Designing a minibinder against a Thermoprotei nucleotidyl transferase domain

Target, a polymerase nucleotidyl transferase domain-containing protein from Thermoprotei: MERTYRSRLLLLREWRSVAYRIARMIKNLYPEAEVYLIGGVAENRITVNSDIDVAIVFKKELVKNERIDILTRVWELMDNTIPLYYPIEIHILSTNEFMKVKSKKIKLV

Starting design, a 94-residue helical minibinder: MLKIFRKLWNSRAKLVEREFEEEMEELGVDEEEAEERLEELKEDIEEKKEEIGKVVAEMPDDDDESSIRPLRKIVWDVLLEILEEGVEKVEELQ

Predicted structure:
Amino acid sequence: MERTYRSRLLLLREWRSVAYRIARMIKNLYPEAEVYLIGGVAENRITVNSDIDVAIVFKKELVKNERIDILTRVWELMDNTIPLYYPIEIHILSTNEFMKVKSKKIKLV
Amino acid sequence: MLKIFRKLWNSRAKLVEREFEEEMEELGVDEEEAEERLEELKEDIEEKKEEIGKVVAEMPDDDDESSIRPLRKIVWDVLLEILEEGVEKVEELQ
């Protein structure tokens, strides 16, 4: 508990570089997608319980199986690429869904 | 659901094992003790995988995004707890 809590805070200090690195790797996998930072971290609201919300935006609609395949493939990429417990939450969105996101949107790639 | 669970678990477990090895190295644990502690951790991981696998096998077979996100969080939380308990035991022995 205490160790995880401290480790999470330390990881959040470096969130920008990690987010850009993951976004570039995602773009390599899906060149047609755009990758954005959204949510509370994009609005500079960072706490010990914060997730780093990353939106992968596709111009086409995706069916359920495609969303699951993309999501799991990105999760495996993250497990091989970034430190344990990095609190990144992946969102697979169409352009229409992305337009409904209310938070600030920072383009990563 | 069970196939996705196993995939997520196996991927995350390898990361936890690697992190545990790194933690023991930073604590100065000798190689022989580190191998023993790692094997104990792997046994804990496998035991918990079987335990949770039984629960997952009882879940609905609908593999959708709303079902697999909570599953991933369970995998994450359980493996984190195993890692933290493993490191704490090693620290107490140093």

The site covers a helical stretch of the target from Lys64 to Asn80, the following loop with Leu84 and Tyr85, and a strand bearing Glu89 and Ile90. It mixes nonpolar side chains, such as Ile68, Leu71 and Trp75, with charged ones, such as Glu76 and Asp79. The binder meets it with helix 1, helix 3 and the loop leading into helix 3. All structures and outcomes described here are model predictions, not experimental measurements.

Each variant is compared with the reference, the best design so far, which at first is the starting design. Mutations are always in the binder.

1. Leu83→Phe changes a helix 3 residue that only grazes the target's Leu84 and Tyr85. Predicted affinity rises sharply, and this variant becomes the reference. The new ring packs against the target's Tyr5 and Leu84. On helix 1, Arg12 adds packing and a backbone hydrogen bond with target Asp79, and Glu19 hydrogen-bonds to the backbone of target Leu84. The larger side chain probably fills space that leucine left open, helping both helices settle.

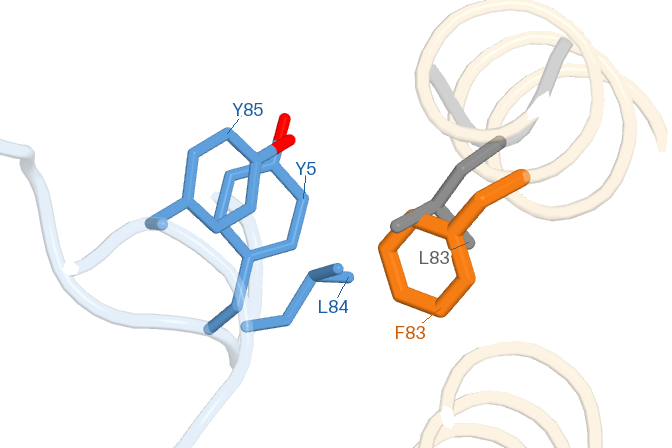
Leu83→Phe beside target Tyr5, Leu84 and Tyr85, with the old side chain in gray, the new one in orange and target residues in blue. Throughout, dashed lines are the polar contacts of just the one model drawn; the text follows the consensus of the predictions, so the two can differ.

2. Glu22→Lys reverses a charge on helix 1, at a position with no steady contact with the target. The variant is predicted to bind far worse, and no reliable binding arrangement emerges. Direct contacts do not explain this, though the reversal might upset charge pairing within the binder.

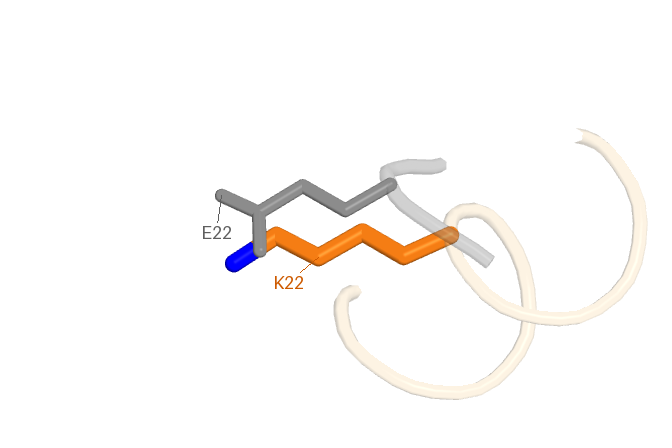
Glu22→Lys, with no target residue near enough to be drawn.

3. Leu80→Gln puts an amide on helix 3 where leucine packs against the target's Leu84 and Tyr85. The mutation is predicted to destabilize the complex greatly. Glutamine hydrogen-bonds to target Thr4 but gives up the leucine's packing. The binder's Arg12 also loses part of its hold on target Asp79, and its Arg69 leaves target Leu71. One hydrogen bond seems poor compensation for a nonpolar contact.

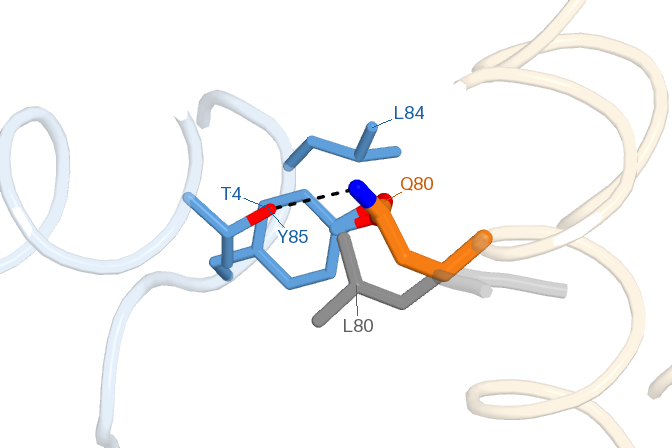
Leu80→Gln with target Thr4, Leu84 and Tyr85.

4. Ser11→Val replaces a helix 1 serine that hydrogen-bonds to the target's Asp79. Predicted affinity falls steeply. Valine packs against target Glu76 and Asp79, while the binder's Arg12 loses its backbone bond to Asp79 and its Arg72 loses polar contacts with target Ile88 and Glu89. The likely problem is a branched, nonpolar group pressed against carboxylates to which it cannot donate a hydrogen bond.

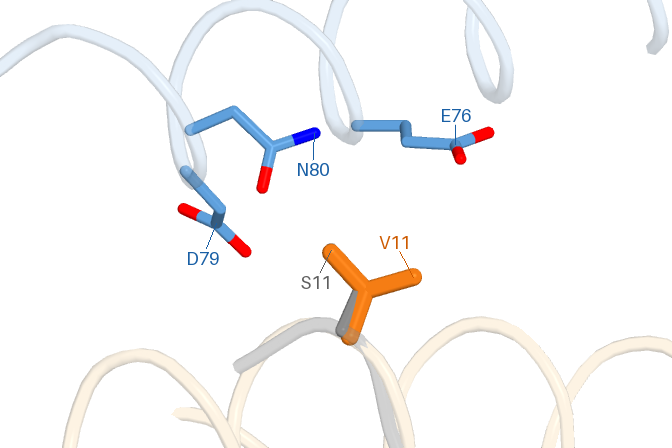
Ser11→Val among target Glu76, Asp79 and Asn80.

5. Arg12→Phe alters the next helix 1 residue, which meets the target's Asp79 through a salt bridge, packing and a backbone hydrogen bond. The complex is predicted to be much less stable, and the binder cannot be placed with confidence. Removing the positive partner of Asp79 is a plausible cause.

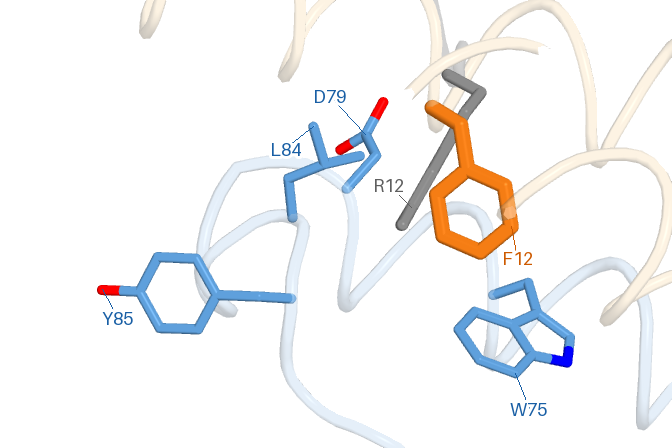
Arg12→Phe near target Trp75, Asp79, Leu84 and Tyr85.

6. Arg12→Tyr puts a ring with a hydroxyl in place of the same arginine and its contacts with target Asp79. This variant, too, is predicted to bind much worse, with an uncertain position on the target. A hydroxyl evidently does not stand in for the charge, although ring bulk could also contribute in both variants.

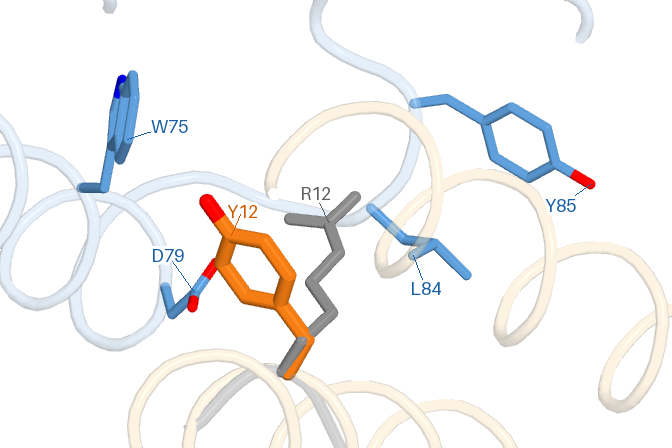
Arg12→Tyr, laid onto the reference pose, near target Trp75, Asp79, Leu84 and Tyr85.

7. Arg72→Gln shortens and neutralizes a helix 3 residue that packs on the target's Trp75, forms a salt bridge with its Glu89 and hydrogen-bonds to its Ile88 backbone. Predicted affinity falls. The binder shifts, with glutamine packing on target Leu71 and Trp75 and bonding to the Ile90 backbone. Helix 1 gains contacts with target Lys64 and Ile68, but its Ser11 and Arg12 lose contacts with Asp79. The arginine's salt bridge may help keep the binder in register.

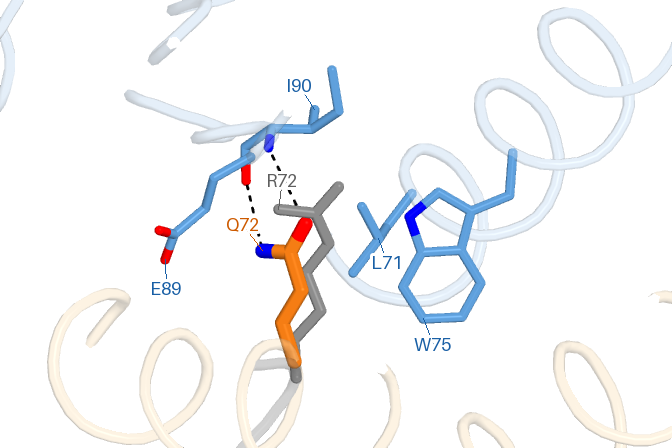
Arg72→Gln, with the old binder laid onto the new pose, beside target Leu71, Trp75, Glu89 and Ile90.

8. Leu8→Gly removes a helix 1 side chain that rests on the target's Trp75. A large drop in affinity is predicted, and the model settles on no convincing complex. Glycine offers the tryptophan no side chain to pack against and tends to weaken helices, so either effect could be responsible.

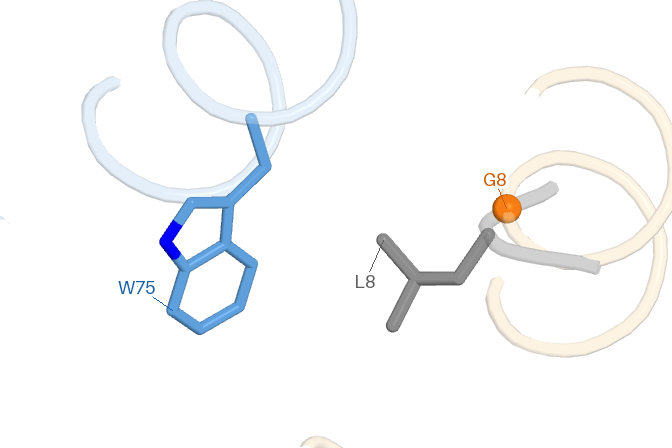
Leu8→Gly, laid onto the reference pose, next to target Trp75.

9. Phe83→Tyr adds a hydroxyl to the ring that contacts the target's Tyr5 and Leu84. Predicted affinity is about unchanged, and the reference keeps phenylalanine. Tyrosine packs on target Leu84 and Tyr85, while the binder's Glu19 loses its bond to the Leu84 backbone. Both rings reach Leu84, which suggests that aromatic bulk there matters more than touching Tyr5.

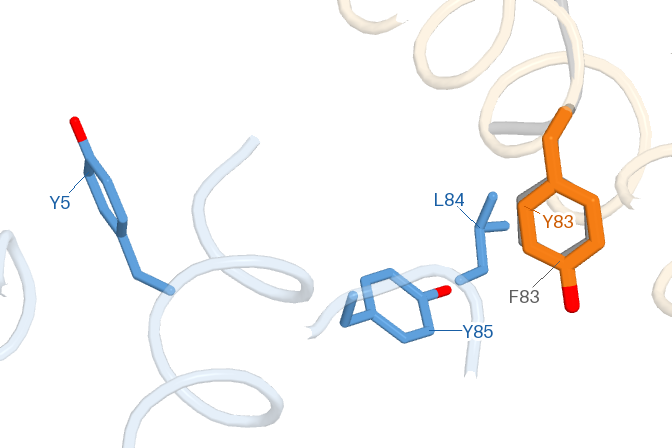
Phe83→Tyr with target Tyr5, Leu84 and Tyr85.

10. Ile68→Ala trims a helix 3 residue that packs against Trp75 and the target's own Ile68. The mutation is predicted to destabilize the complex severely, leaving the binding geometry in doubt. A methyl group is probably too small to cover this nonpolar patch.

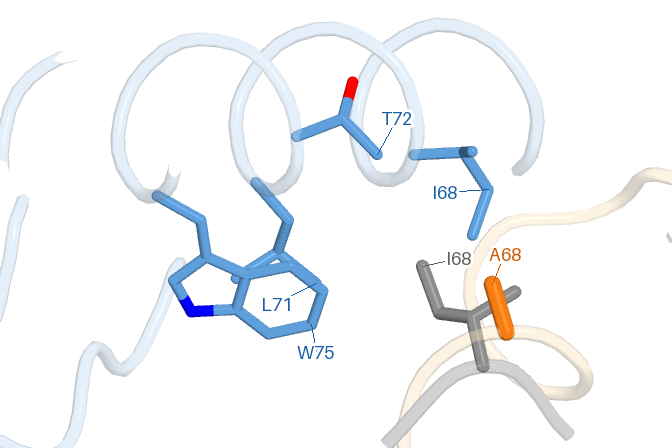
Ile68→Ala, laid onto the reference pose, facing target Ile68, Leu71, Thr72 and Trp75.

11. Ile68→Phe enlarges that same side chain between target Ile68 and Trp75. Again the variant is predicted to bind far worse and has no dependable placement. Since both smaller and larger nonpolar residues fare poorly, this position seems to need a close match in shape.

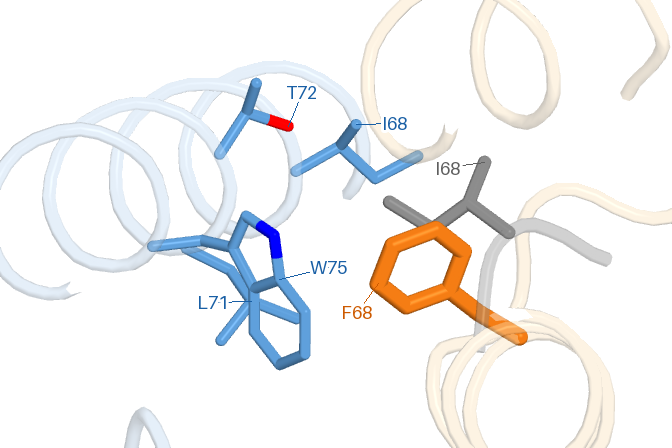
Ile68→Phe facing target Ile68, Leu71, Thr72 and Trp75.

12. Glu88→Lys reverses a helix 3 charge that has no lasting contact with the target. Predicted affinity holds roughly level, so the reference stays. Lysine makes no steady contact either. Elsewhere, the binder's Glu23 packs and pairs with target Arg3, and its Phe83 leaves target Tyr5. The same charge swap had a very different result at position 22, so net charge alone is unlikely to explain that case.

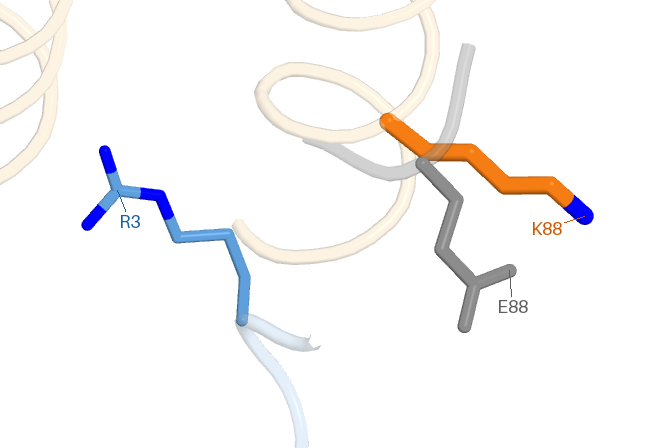
Glu88→Lys with target Arg3.

13. Arg69→Trp replaces a helix 3 residue that packs on the target's Leu71 and Trp75, forms a salt bridge with its Glu89 and hydrogen-bonds to its Ile90 backbone. Predicted affinity falls a long way, and no trustworthy complex is obtained. Arginine combines a nonpolar stem with a charged tip, and a rigid, neutral indole probably cannot serve both the helix and the strand.

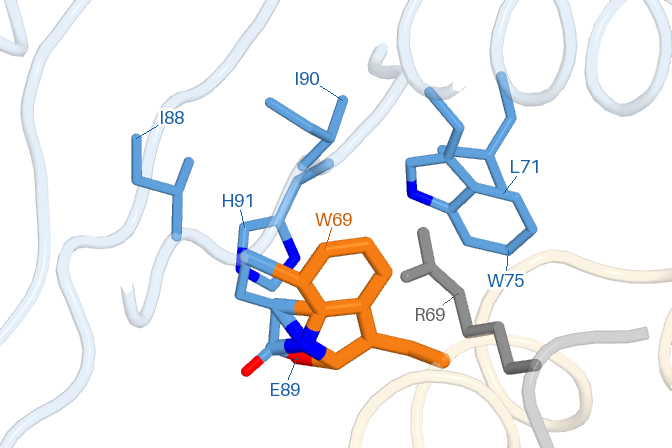
Arg69→Trp among target Leu71, Trp75, Glu89 and Ile90.

14. Arg72→Gly strips away the side chain that contacts the target's Trp75, Ile88 and Glu89. The variant is predicted to bind much worse. Glycine hardly reaches Trp75, and the binder shifts as it did with glutamine, helix 1 gaining contacts with target Lys64 and Ile68 and losing some with Asp79. The repeated shift supports a positioning role for arginine. Lost packing and a more flexible helix may explain why glycine costs more than glutamine.

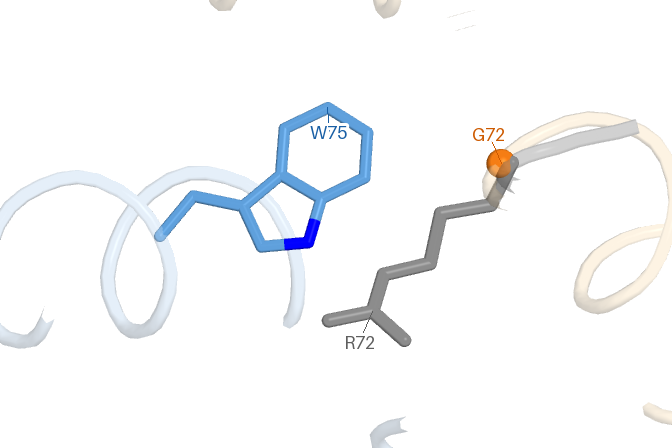
Arg72→Gly, with the old binder laid onto the new pose, beside target Trp75.

15. Lys7→Arg exchanges one positive residue for another on helix 1, where lysine packs and forms a salt bridge with the target's Glu76. The mutation is predicted to stabilize the complex and joins Leu83→Phe in the reference. Arginine keeps the salt bridge, while the binder's Arg72 loses its bond to target Ile88 and its Phe83 leaves target Tyr5. These contacts do not account for the gain, though a guanidinium group may pair with the carboxylate more favorably.

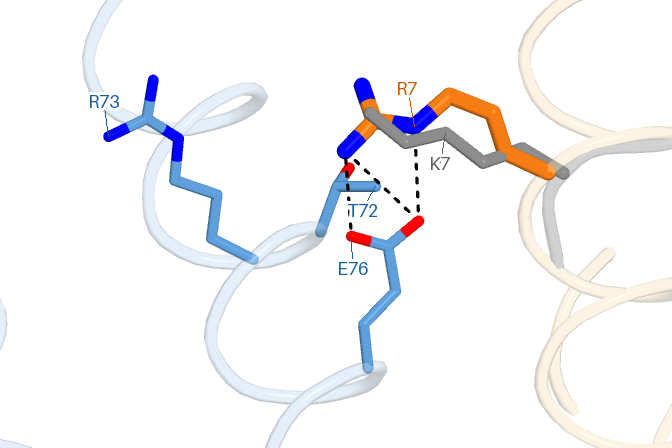
Lys7→Arg near target Thr72, Arg73 and Glu76.

16. Leu80→Gln returns, now alongside Arg7, with the leucine still packed against target Leu84 and Tyr85. Predicted affinity falls sharply. This time glutamine packs on and hydrogen-bonds to Tyr85, but it again loses Leu84. The binder's Arg12 and Glu19 lose their backbone-mediated bonds with target Asp79 and Leu84, respectively. In both backgrounds, nonpolar contact with Leu84 appears more valuable than a new hydrogen bond.

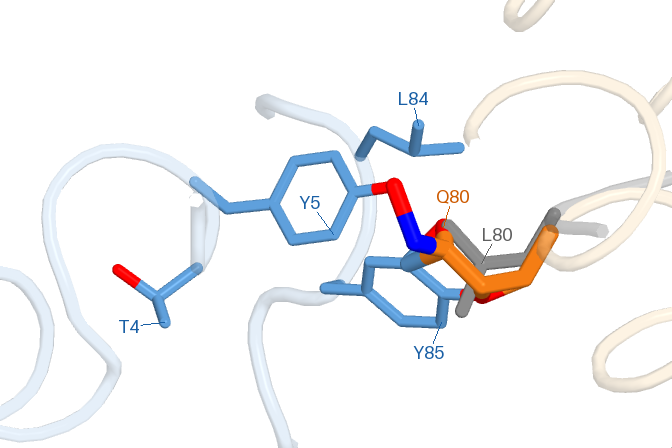
Leu80→Gln with target Thr4, Tyr5, Leu84 and Tyr85.

17. Asp63→Pro changes a residue in the loop before helix 3 that only brushes the target's Lys64 and Ile68. The variant is predicted to bind better and becomes the reference. Proline packs on target Ile68, and the binder's Glu65 gains a salt bridge with target Arg67. The ring likely suits this nonpolar neighbor better than a carboxylate does, and it may also stiffen the loop.

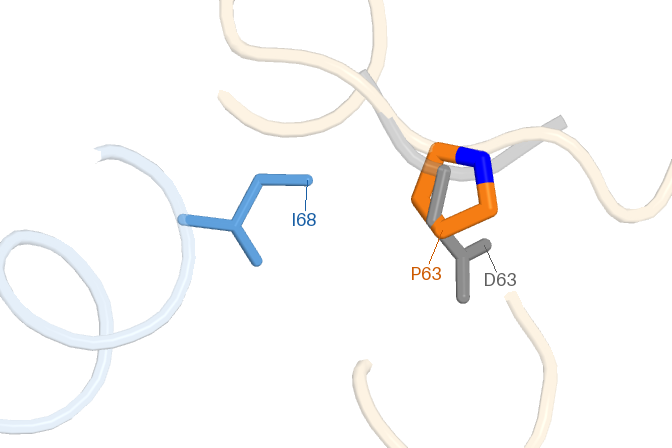
Asp63→Pro next to target Ile68.

The best design overall carries Lys7→Arg/Asp63→Pro/Leu83→Phe. It is predicted to bind far better than the starting design, with a confidently modelled interface.

Final design: MLKIFRRLWNSRAKLVEREFEEEMEELGVDEEEAEERLEELKEDIEEKKEEIGKVVAEMPDDPDESSIRPLRKIVWDVLLEIFEEGVEKVEELQ

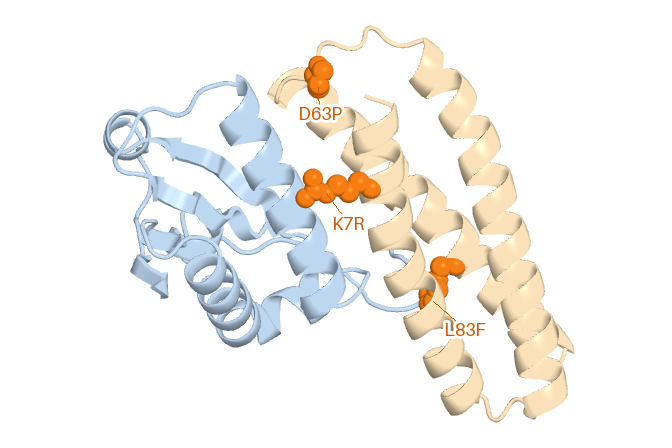
The whole final complex, with the target in pale blue, the binder in pale orange and side chains that differ from the start as orange spheres.

For this target, the predictions favor well-fitted nonpolar contacts in two places. Around target Ile68, Leu71 and Trp75, the binder does best with leucine at position 8, isoleucine at 68 and proline at 63. At the target's Leu84 and Tyr85, it does best with leucine at 80 and an aromatic ring, phenylalanine or tyrosine, at 83.

The target's acidic residues call for complementary partners: binder Arg7 for Glu76, Ser11 and Arg12 for Asp79, and Arg69 and Arg72 for Glu89, with the last two arginines also packing on Trp75. The predictions argue against aromatic rings at binder positions 12, 68 and 69, valine at 11, glutamine at 72 or 80, alanine at 68 and glycine at 8 or 72. They also favor keeping the binder's Glu22, even though it makes no steady contact with the target.